A nanobody against an ATP synthase delta/epsilon domain

A proline sits in a loop at this binding site, beside strands that carry a patch of valines and a scattering of charged side chains. It belongs to our target, a Bacteroidota protein containing the N-terminal domain of the ATP synthase F1 delta/epsilon subunit. Every structure and binding effect here comes from a model, and none is an experimental finding.

The target sequence: MTVEIVTPEATLLSGEASQVLVPGSKSPFAMRENHQAIVSSLTPGVVKITRPNGEEVRVRISGNSVVEQHANRVVIVAQEAEMAE

The starting nanobody: QVQLVESGGGLVQAGGSLRLSCAASGSISSFLSIGWYRQAPGKQRELVAVIFSSGYRYYADSVEGRSTISSDNAKNTVYLQLSSLKPEDTAVYYCNAISSSSGDSGGGEAYWGQGTQVTVSS

Folding the sequences together gives this model.
């Protein structure tokens, strides 16, 4: 599964992921390989990306943001995003 | 390289309508998403609407029910229809496209147009 996090300025992150946890507008939810296709708005918060080797990468997003998962691709369009610790 | 050109902005009375166009120099079917942002004076740029490669459409709460995003793949053009316009919709509207490298390499690229001014008078 691939993940991309993009902003008005640039692609902040792109790579392989085994899981992507997002701050969904109703509640946080996770996406994994072969997840049903979904589009959801996101609240400000932290996106947690688990790489295939188990490493976690965190990205803080703010402003109006949306995620789509389709065909084992996760694309997050965020108004603002930055790498987090 | 992909170029995006916005058009269709202008001065309109409150309650009126406009259709914004974003013409791409390449095939829009290759993008993961194409969207519209806007920036009013003294404010941050904000997302307005997005159409994804799947055909799904997302609208910000501020324009929900008053806007329609659509695409014409034959013309490589994405449209944003705005209706029931309000003075607070006054902004420069920017088209944005996110490309895919076929989903197997790192990084998509973001492309931006120059913007088109929308001014809504009361």
């Amino acid at each position: 599964m691939t993940v991309e996090i993009v902003t008005p300025e640039a692609t902040l992150l792109s790579g392989e992921a085994s899981q992507v946890l997002v701050p969904g507008s109703k509640s946080p939810f996770a996406m994994r390989e072969n997840h049903q296709a979904i589009v959801s708005s996101l609240t400000p918060g932290v996106v947690k990306i688990t790489r295939p080797n188990g490493e976690e990468v965190r990205v803080r997003i703010s402003g109006n943001s949306v995620v789509e998962q389709h065909a084992n691709r996760v694309v997050i369009v965020a108004q603002e995003a930055e790498m987090a610790e | 390289q992909v170029q995006l050109v916005e058009s269709g902005g202008g001065l309109v009375q409150a309650g009126g309508s406009l259709r914004l166009s974003c013409a791409a120099s390449g095939s829009i079917s290759s993008f993961l998403s194409i969207g519209w942002y806007r920036q009013a004076p003294g404010k941050q740029r904000e997302l307005v609407a997005v159409i994804f490669s799947s055909g799904y459409r997302y609208y910000a709460d501020s324009v929900e029910g008053r806007s329609t995003i659509s695409s014409d793949n034959a013309k490589n053009t994405v449209y944003l229809q705005l209706s029931s316009l309000k003075p607070e919709d006054t902004a420069v509207y920017y088209c944005n496209a996110i490309s895919s490298s076929s989903g197997d390499s790192g990084g998509g690229e973001a492309y931006w147009g120059q913007g088109t001014q929308v001014t809504v008078s009361s």

Residues are numbered sequentially along each chain, without an antibody numbering scheme. Each round mutates the parent sequence, the best design so far, and is compared with it.

What happens with aspartate in place of the binder's Leu32, valine in place of Tyr58 and asparagine in place of Gly107? The design is predicted to bind worse. In the parent, Leu32 in CDR1 rests on the target's Val75, Tyr58 in CDR2 covers Ser41 and Val66, and the backbone of Gly107 in CDR3 hydrogen-bonds to Ser14. The mutant has no reliable placement. A charge beside a valine could be costly, but no single mutation can be blamed.

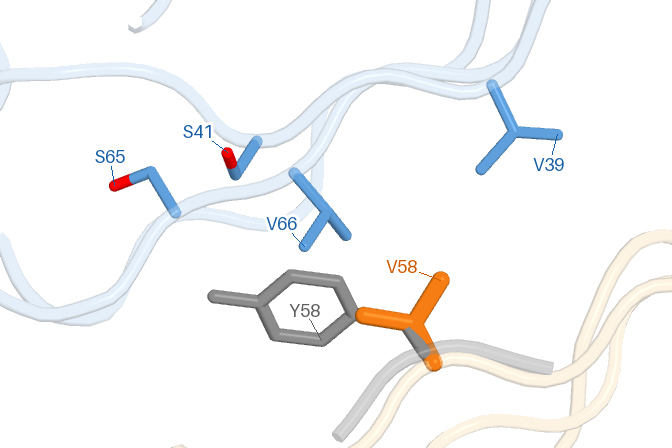
Valine in place of Tyr58 near the target's Val39, Ser41, Ser65 and Val66, with the old side chain gray, the new one orange and target residues blue. These views use one predicted model apiece and draw its polar contacts as dashes; the text follows the consensus of the predictions, so the two can differ.

How about glutamine in place of Ser54, valine in place of Tyr58 and methionine in place of Ile98? This is expected to hurt. The parent's Ser54 hydrogen-bonds to the target's Glu68 and touches His70, while Ile98 lies against Val6. Again the model cannot settle on a complex. Both rounds share Val58, a suspect that is never tested alone.

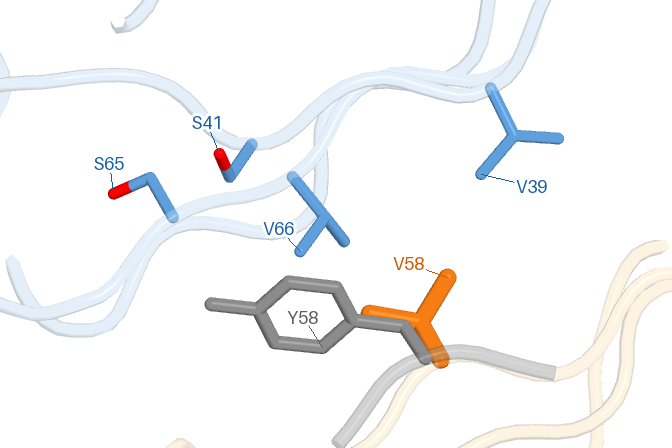
Valine in place of Tyr58, beside the target's Val39, Ser41, Ser65 and Val66.

What does glutamine in place of Ala110, in CDR3, do? The nanobody is far more likely to bind, by the model. Alanine has no steady contact, whereas glutamine lies against the target's Val6 and hydrogen-bonds to the backbone of Thr7, so its length and polar tip both seem useful. The framework shifts too: the binder's Leu47 meets Val77 and makes backbone hydrogen bonds to Asn64 and Gln79, while Arg45 loses its bond to Gln79. Gln110 joins the parent sequence.

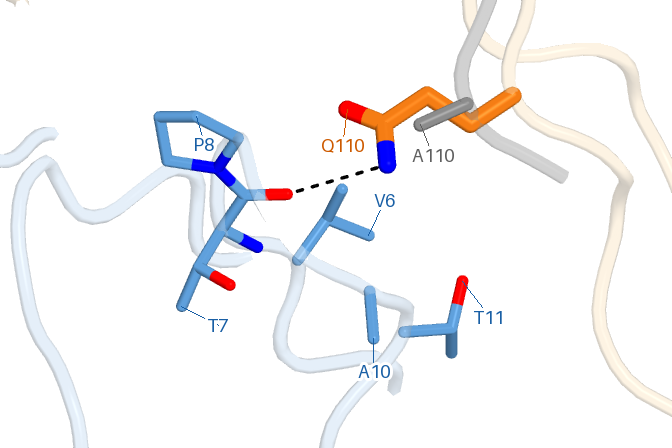
Glutamine in place of Ala110, with the target's Val6, Thr7, Pro8, Ala10 and Thr11.

What of proline in place of Gly107? Predicted binding is about the same. The backbone hydrogen bond to the target's Ser14 gives way to packing against Thr11, perhaps an even trade, and the parent stays.

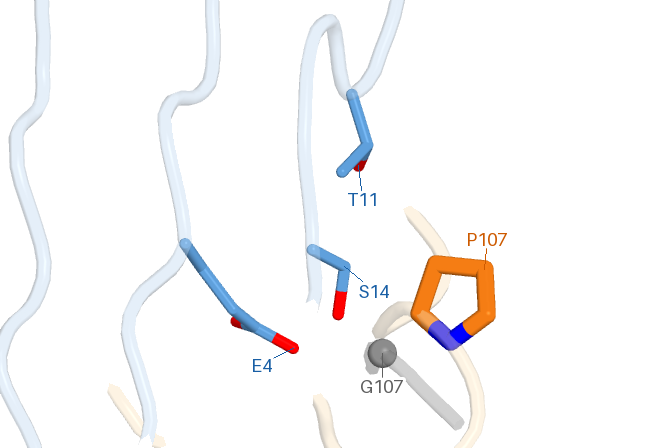
Proline in place of Gly107, near the target's Glu4, Thr11 and Ser14.

And aspartate in place of Ser100, also in CDR3? The model expects little difference. Serine only grazes the target's Arg73, while aspartate forms a salt bridge with it, and the binder's Tyr56 picks up Ile38. Charged groups give up water to pair, which may cancel the gain. The mutation is not kept.

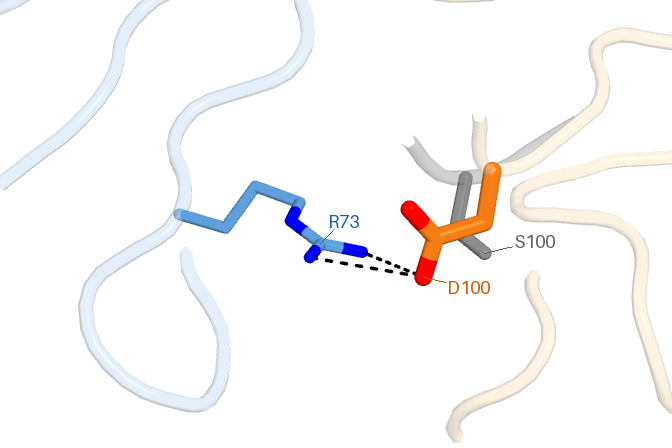
Aspartate in place of Ser100, with the target's Arg73.

Where do isoleucine in place of Leu32, valine in place of Phe52 and serine in place of Gly107 take us? Binding is predicted to be far worse. In this parent, Leu32 leans on the target's Arg73, Gly107 bonds to Ser14, and Phe52 in CDR2 spans Val39, Val66 and Glu68. The mutant finds no dependable pose. Losing that broad ring is a plausible cause, though the other mutations may contribute.

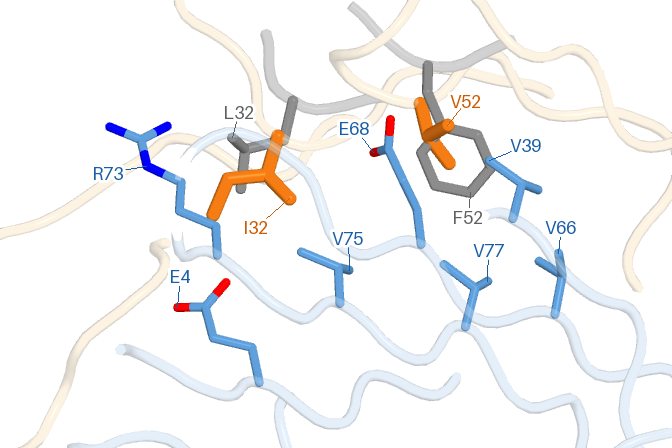
Valine in place of Phe52 and isoleucine in place of Leu32, with the target's Glu4, Val39, Val66, Glu68, Arg73, Val75 and Val77.

What follows from phenylalanine in place of Tyr58? It is predicted to destabilize the complex. The ring still covers the target's Ser41 and Val66, but contacts rearrange around it. The binder's Leu47 loses its bond to Asn64, Tyr56 leaves Ala37, and Phe52 trades Val39 for Val77, while Arg45 and Asp61 gain backbone bonds to Gln79 and Asn64, respectively. These exchanges do not clearly explain the decline.

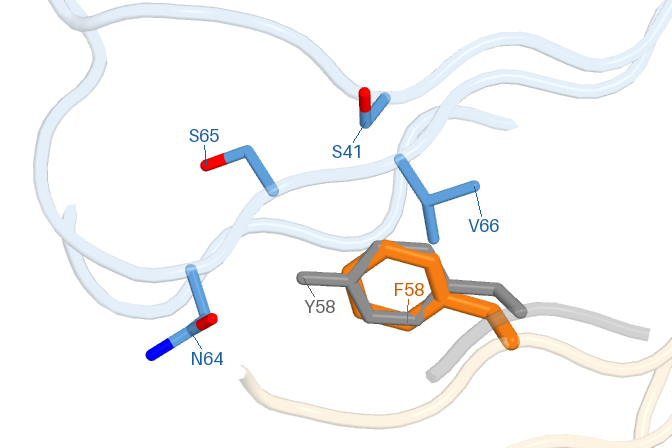
Phenylalanine in place of Tyr58, beside the target's Ser41, Asn64, Ser65 and Val66.

What about tyrosine in place of Ser33, in CDR1? This is expected to help. Serine makes no lasting contact, but tyrosine reaches the target's Val6, Val75 and Val77, and the binder's Phe52 also meets Val77. A large ring probably shields this hydrophobic patch from water as serine cannot. Tyr33 is carried forward.

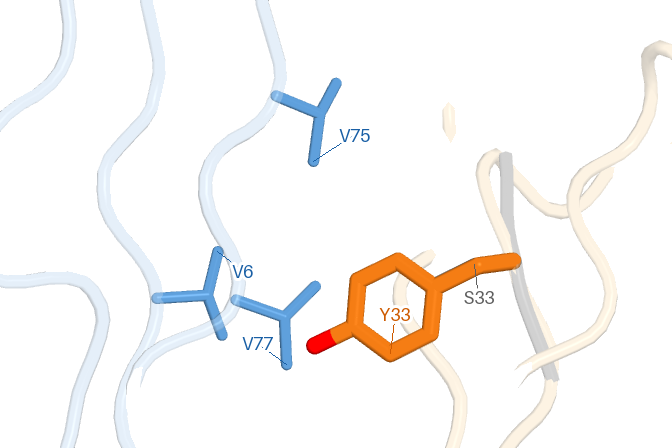
Tyrosine in place of Ser33, with the target's Val6, Val75 and Val77.

How does arginine in place of Tyr56, in CDR2, fare? The prediction hardly moves. Both side chains lie along the target's Ala37 and Val39, suggesting that arginine's hydrocarbon stem can stand in for the ring. The binder's Trp112 gains a hydrogen bond to the backbone of Pro8, but the parent remains.

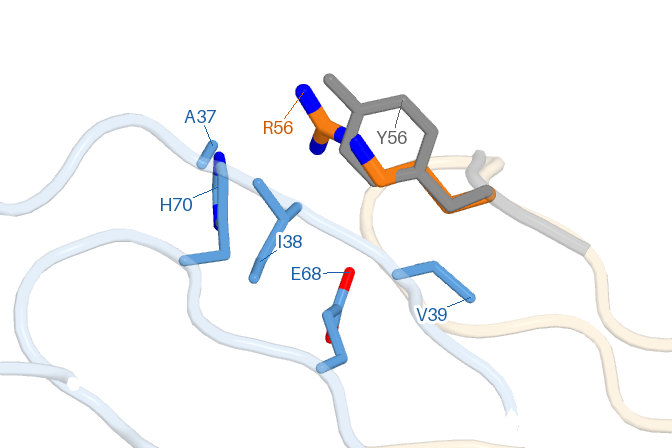
Arginine in place of Tyr56, near the target's Ala37, Ile38, Val39, Glu68 and His70.

What if we combine threonine in place of Leu32, arginine in place of Tyr56 and phenylalanine in place of Tyr58? The design is about as likely to bind, by the model, and is not adopted. Thr32 touches the target's Val75 instead of Arg73, Arg56 keeps Val39 but not Ala37, and Phe58 holds Ser41 and Val66. The binder's Tyr33 leaves Val75, and Gly107 lets go of Ser14. Since Phe58 alone is expected to hurt an earlier parent, its cost seems to depend on context.

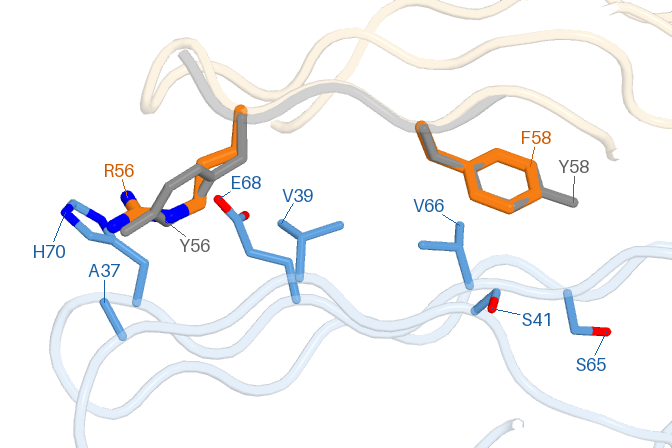
Arginine in place of Tyr56 and phenylalanine in place of Tyr58, with the target's Ala37, Val39, Ser41, Ser65, Val66, Glu68 and His70.

What comes of alanine in place of Ser100, with serine in place of both Gly106 and Gly108? No real change in binding is predicted. Positions 100 and 106 lose faint contacts with the target's Arg73 and Ser14. Ser108 turns glycine's glancing contact with Glu4 and Thr11 into backbone and side-chain hydrogen bonds to Glu4, while Gly107 loses Ser14. These polar exchanges may offset one another, and none is kept.

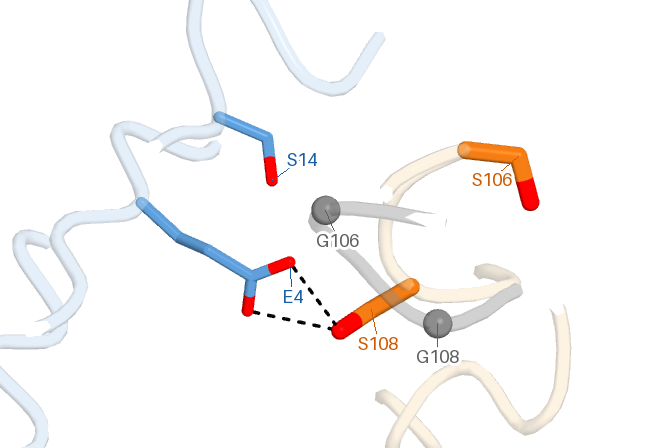
Serine in place of Gly108 and Gly106, near the target's Glu4 and Ser14.

And glycine in place of Ser105, in CDR3? It is expected neither to help nor to hurt. Serine has no steady partner and glycine merely brushes the target's Ser14, so little seems at stake. The parent stands.

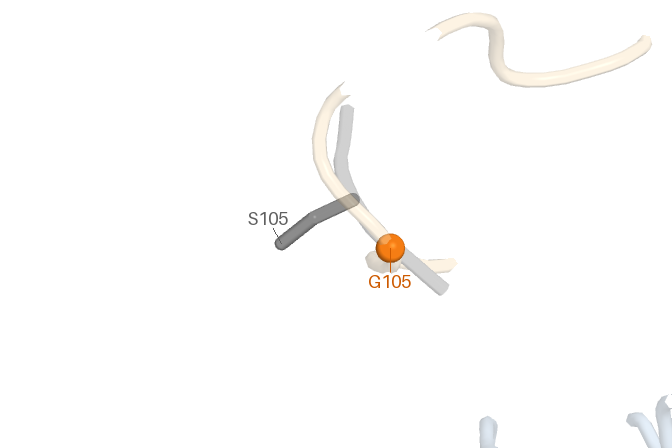
Glycine in place of Ser105, with no target residue near enough to draw.

What is the effect of serine in place of Tyr58? The nanobody is less likely to bind, by the model. Serine keeps the target's Val66 but no longer reaches Ser41. A hydroxyl without the ring apparently covers too little of this surface, so Tyr58 stays.

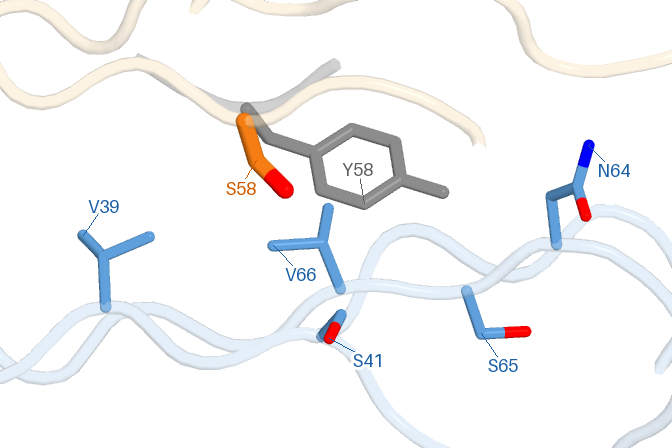
Serine in place of Tyr58, with the target's Val39, Ser41, Asn64, Ser65 and Val66.

How does proline in place of Gly107 do with Tyr33 present? Once more, predicted binding is essentially level. The same exchange occurs, the bond to the target's Ser14 for packing on Thr11, and the parent is unchanged.

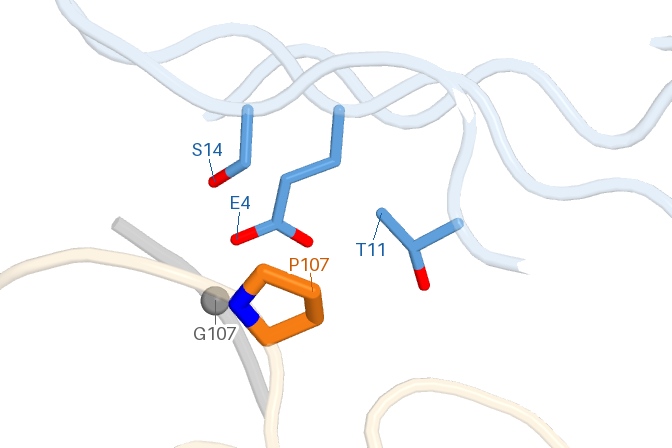
Proline in place of Gly107, beside the target's Glu4, Thr11 and Ser14.

What about leucine in place of Ile98, glycine in place of Ser105 and proline in place of Gly107 together? The combination is predicted to stabilize the complex. Leucine sits on the target's Val6 as isoleucine does, Gly105 skims Ser14, and Pro107 swaps Ser14 for Thr11. The binder's Gln110 regains a lapsed contact with Val6, while Phe52 leaves Val77. Gly105 and Pro107 are each neutral alone, so leucine's shape may matter, but the mutations could equally be cooperating. All three enter the parent sequence.

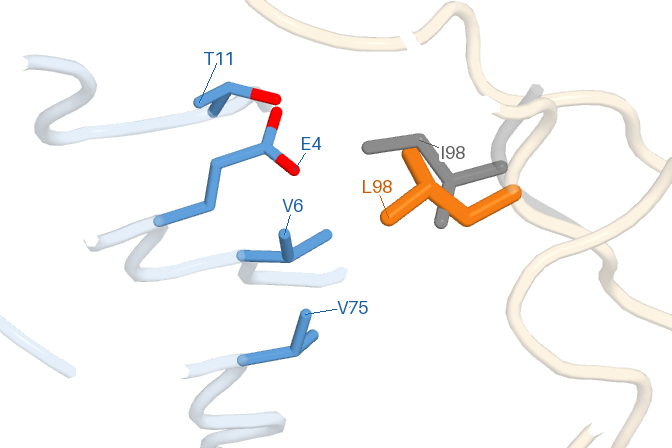
Leucine in place of Ile98, with the target's Glu4, Val6, Thr11 and Val75.

What does arginine in place of Tyr56 do in this parent? Expected binding is much the same. Arginine keeps the target's Ala37 and Val39 and gives up Ile38, evidently at little cost. Tyr56 is retained.

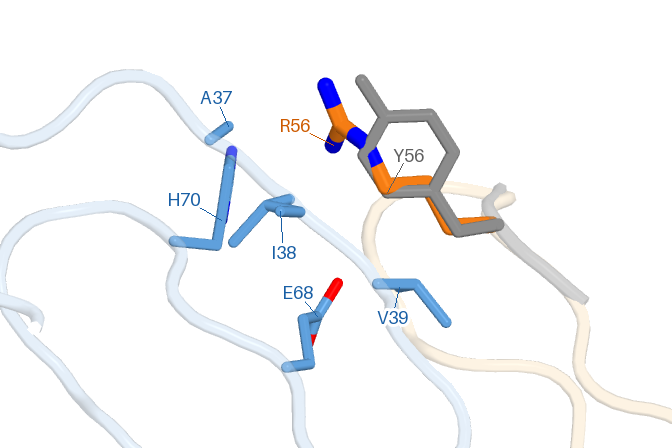
Arginine in place of Tyr56, beside the target's Ala37, Ile38, Val39, Glu68 and His70.

The best design overall carries Tyr33, Leu98, Gly105, Pro107 and Gln110. It is predicted to bind far better than the starting nanobody, with a confidently modelled interface.

Its sequence: QVQLVESGGGLVQAGGSLRLSCAASGSISSFLYIGWYRQAPGKQRELVAVIFSSGYRYYADSVEGRSTISSDNAKNTVYLQLSSLKPEDTAVYYCNALSSSSGDGGPGEQYWGQGTQVTVSS

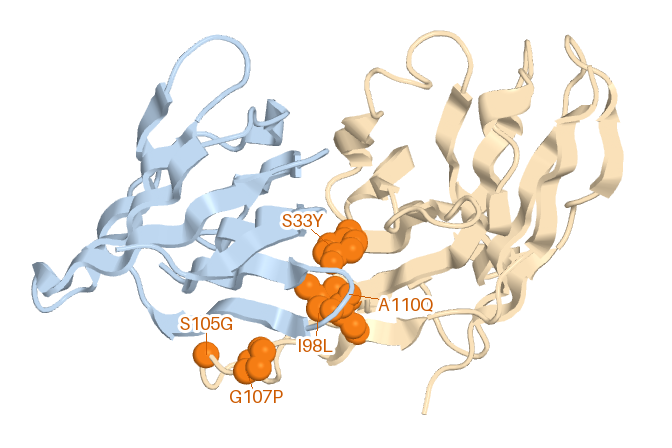
The whole final complex, with the target pale blue, the binder pale orange and side chains that differ from the start as orange spheres.

So what does this target want? The predictions favor covering its Val6, Val75 and Val77, with an aromatic ring at binder position 33 and an aliphatic side chain at 98. They most clearly favor glutamine at 110, which reaches Val6 and the backbone of Thr7. The binder's Phe52 and Tyr58 cover the surface around Val66, and Ser54 offers a hydrogen bond to Glu68. In the framework, Tyr37 and Trp112 rest on the target's Pro8, Leu47 engages Asn64, Val77 and Gln79, and Gln44 bonds to Glu80, though these binder positions go untested.

The predictions leave room for tyrosine or arginine at 56 and for variety at 100 and 105 through 108, where an added salt bridge or hydrogen bond brings no clear gain. They argue against shrinking Tyr58, advise care even with phenylalanine there, and caution against shrinking Phe52, although that is tried only alongside other mutations.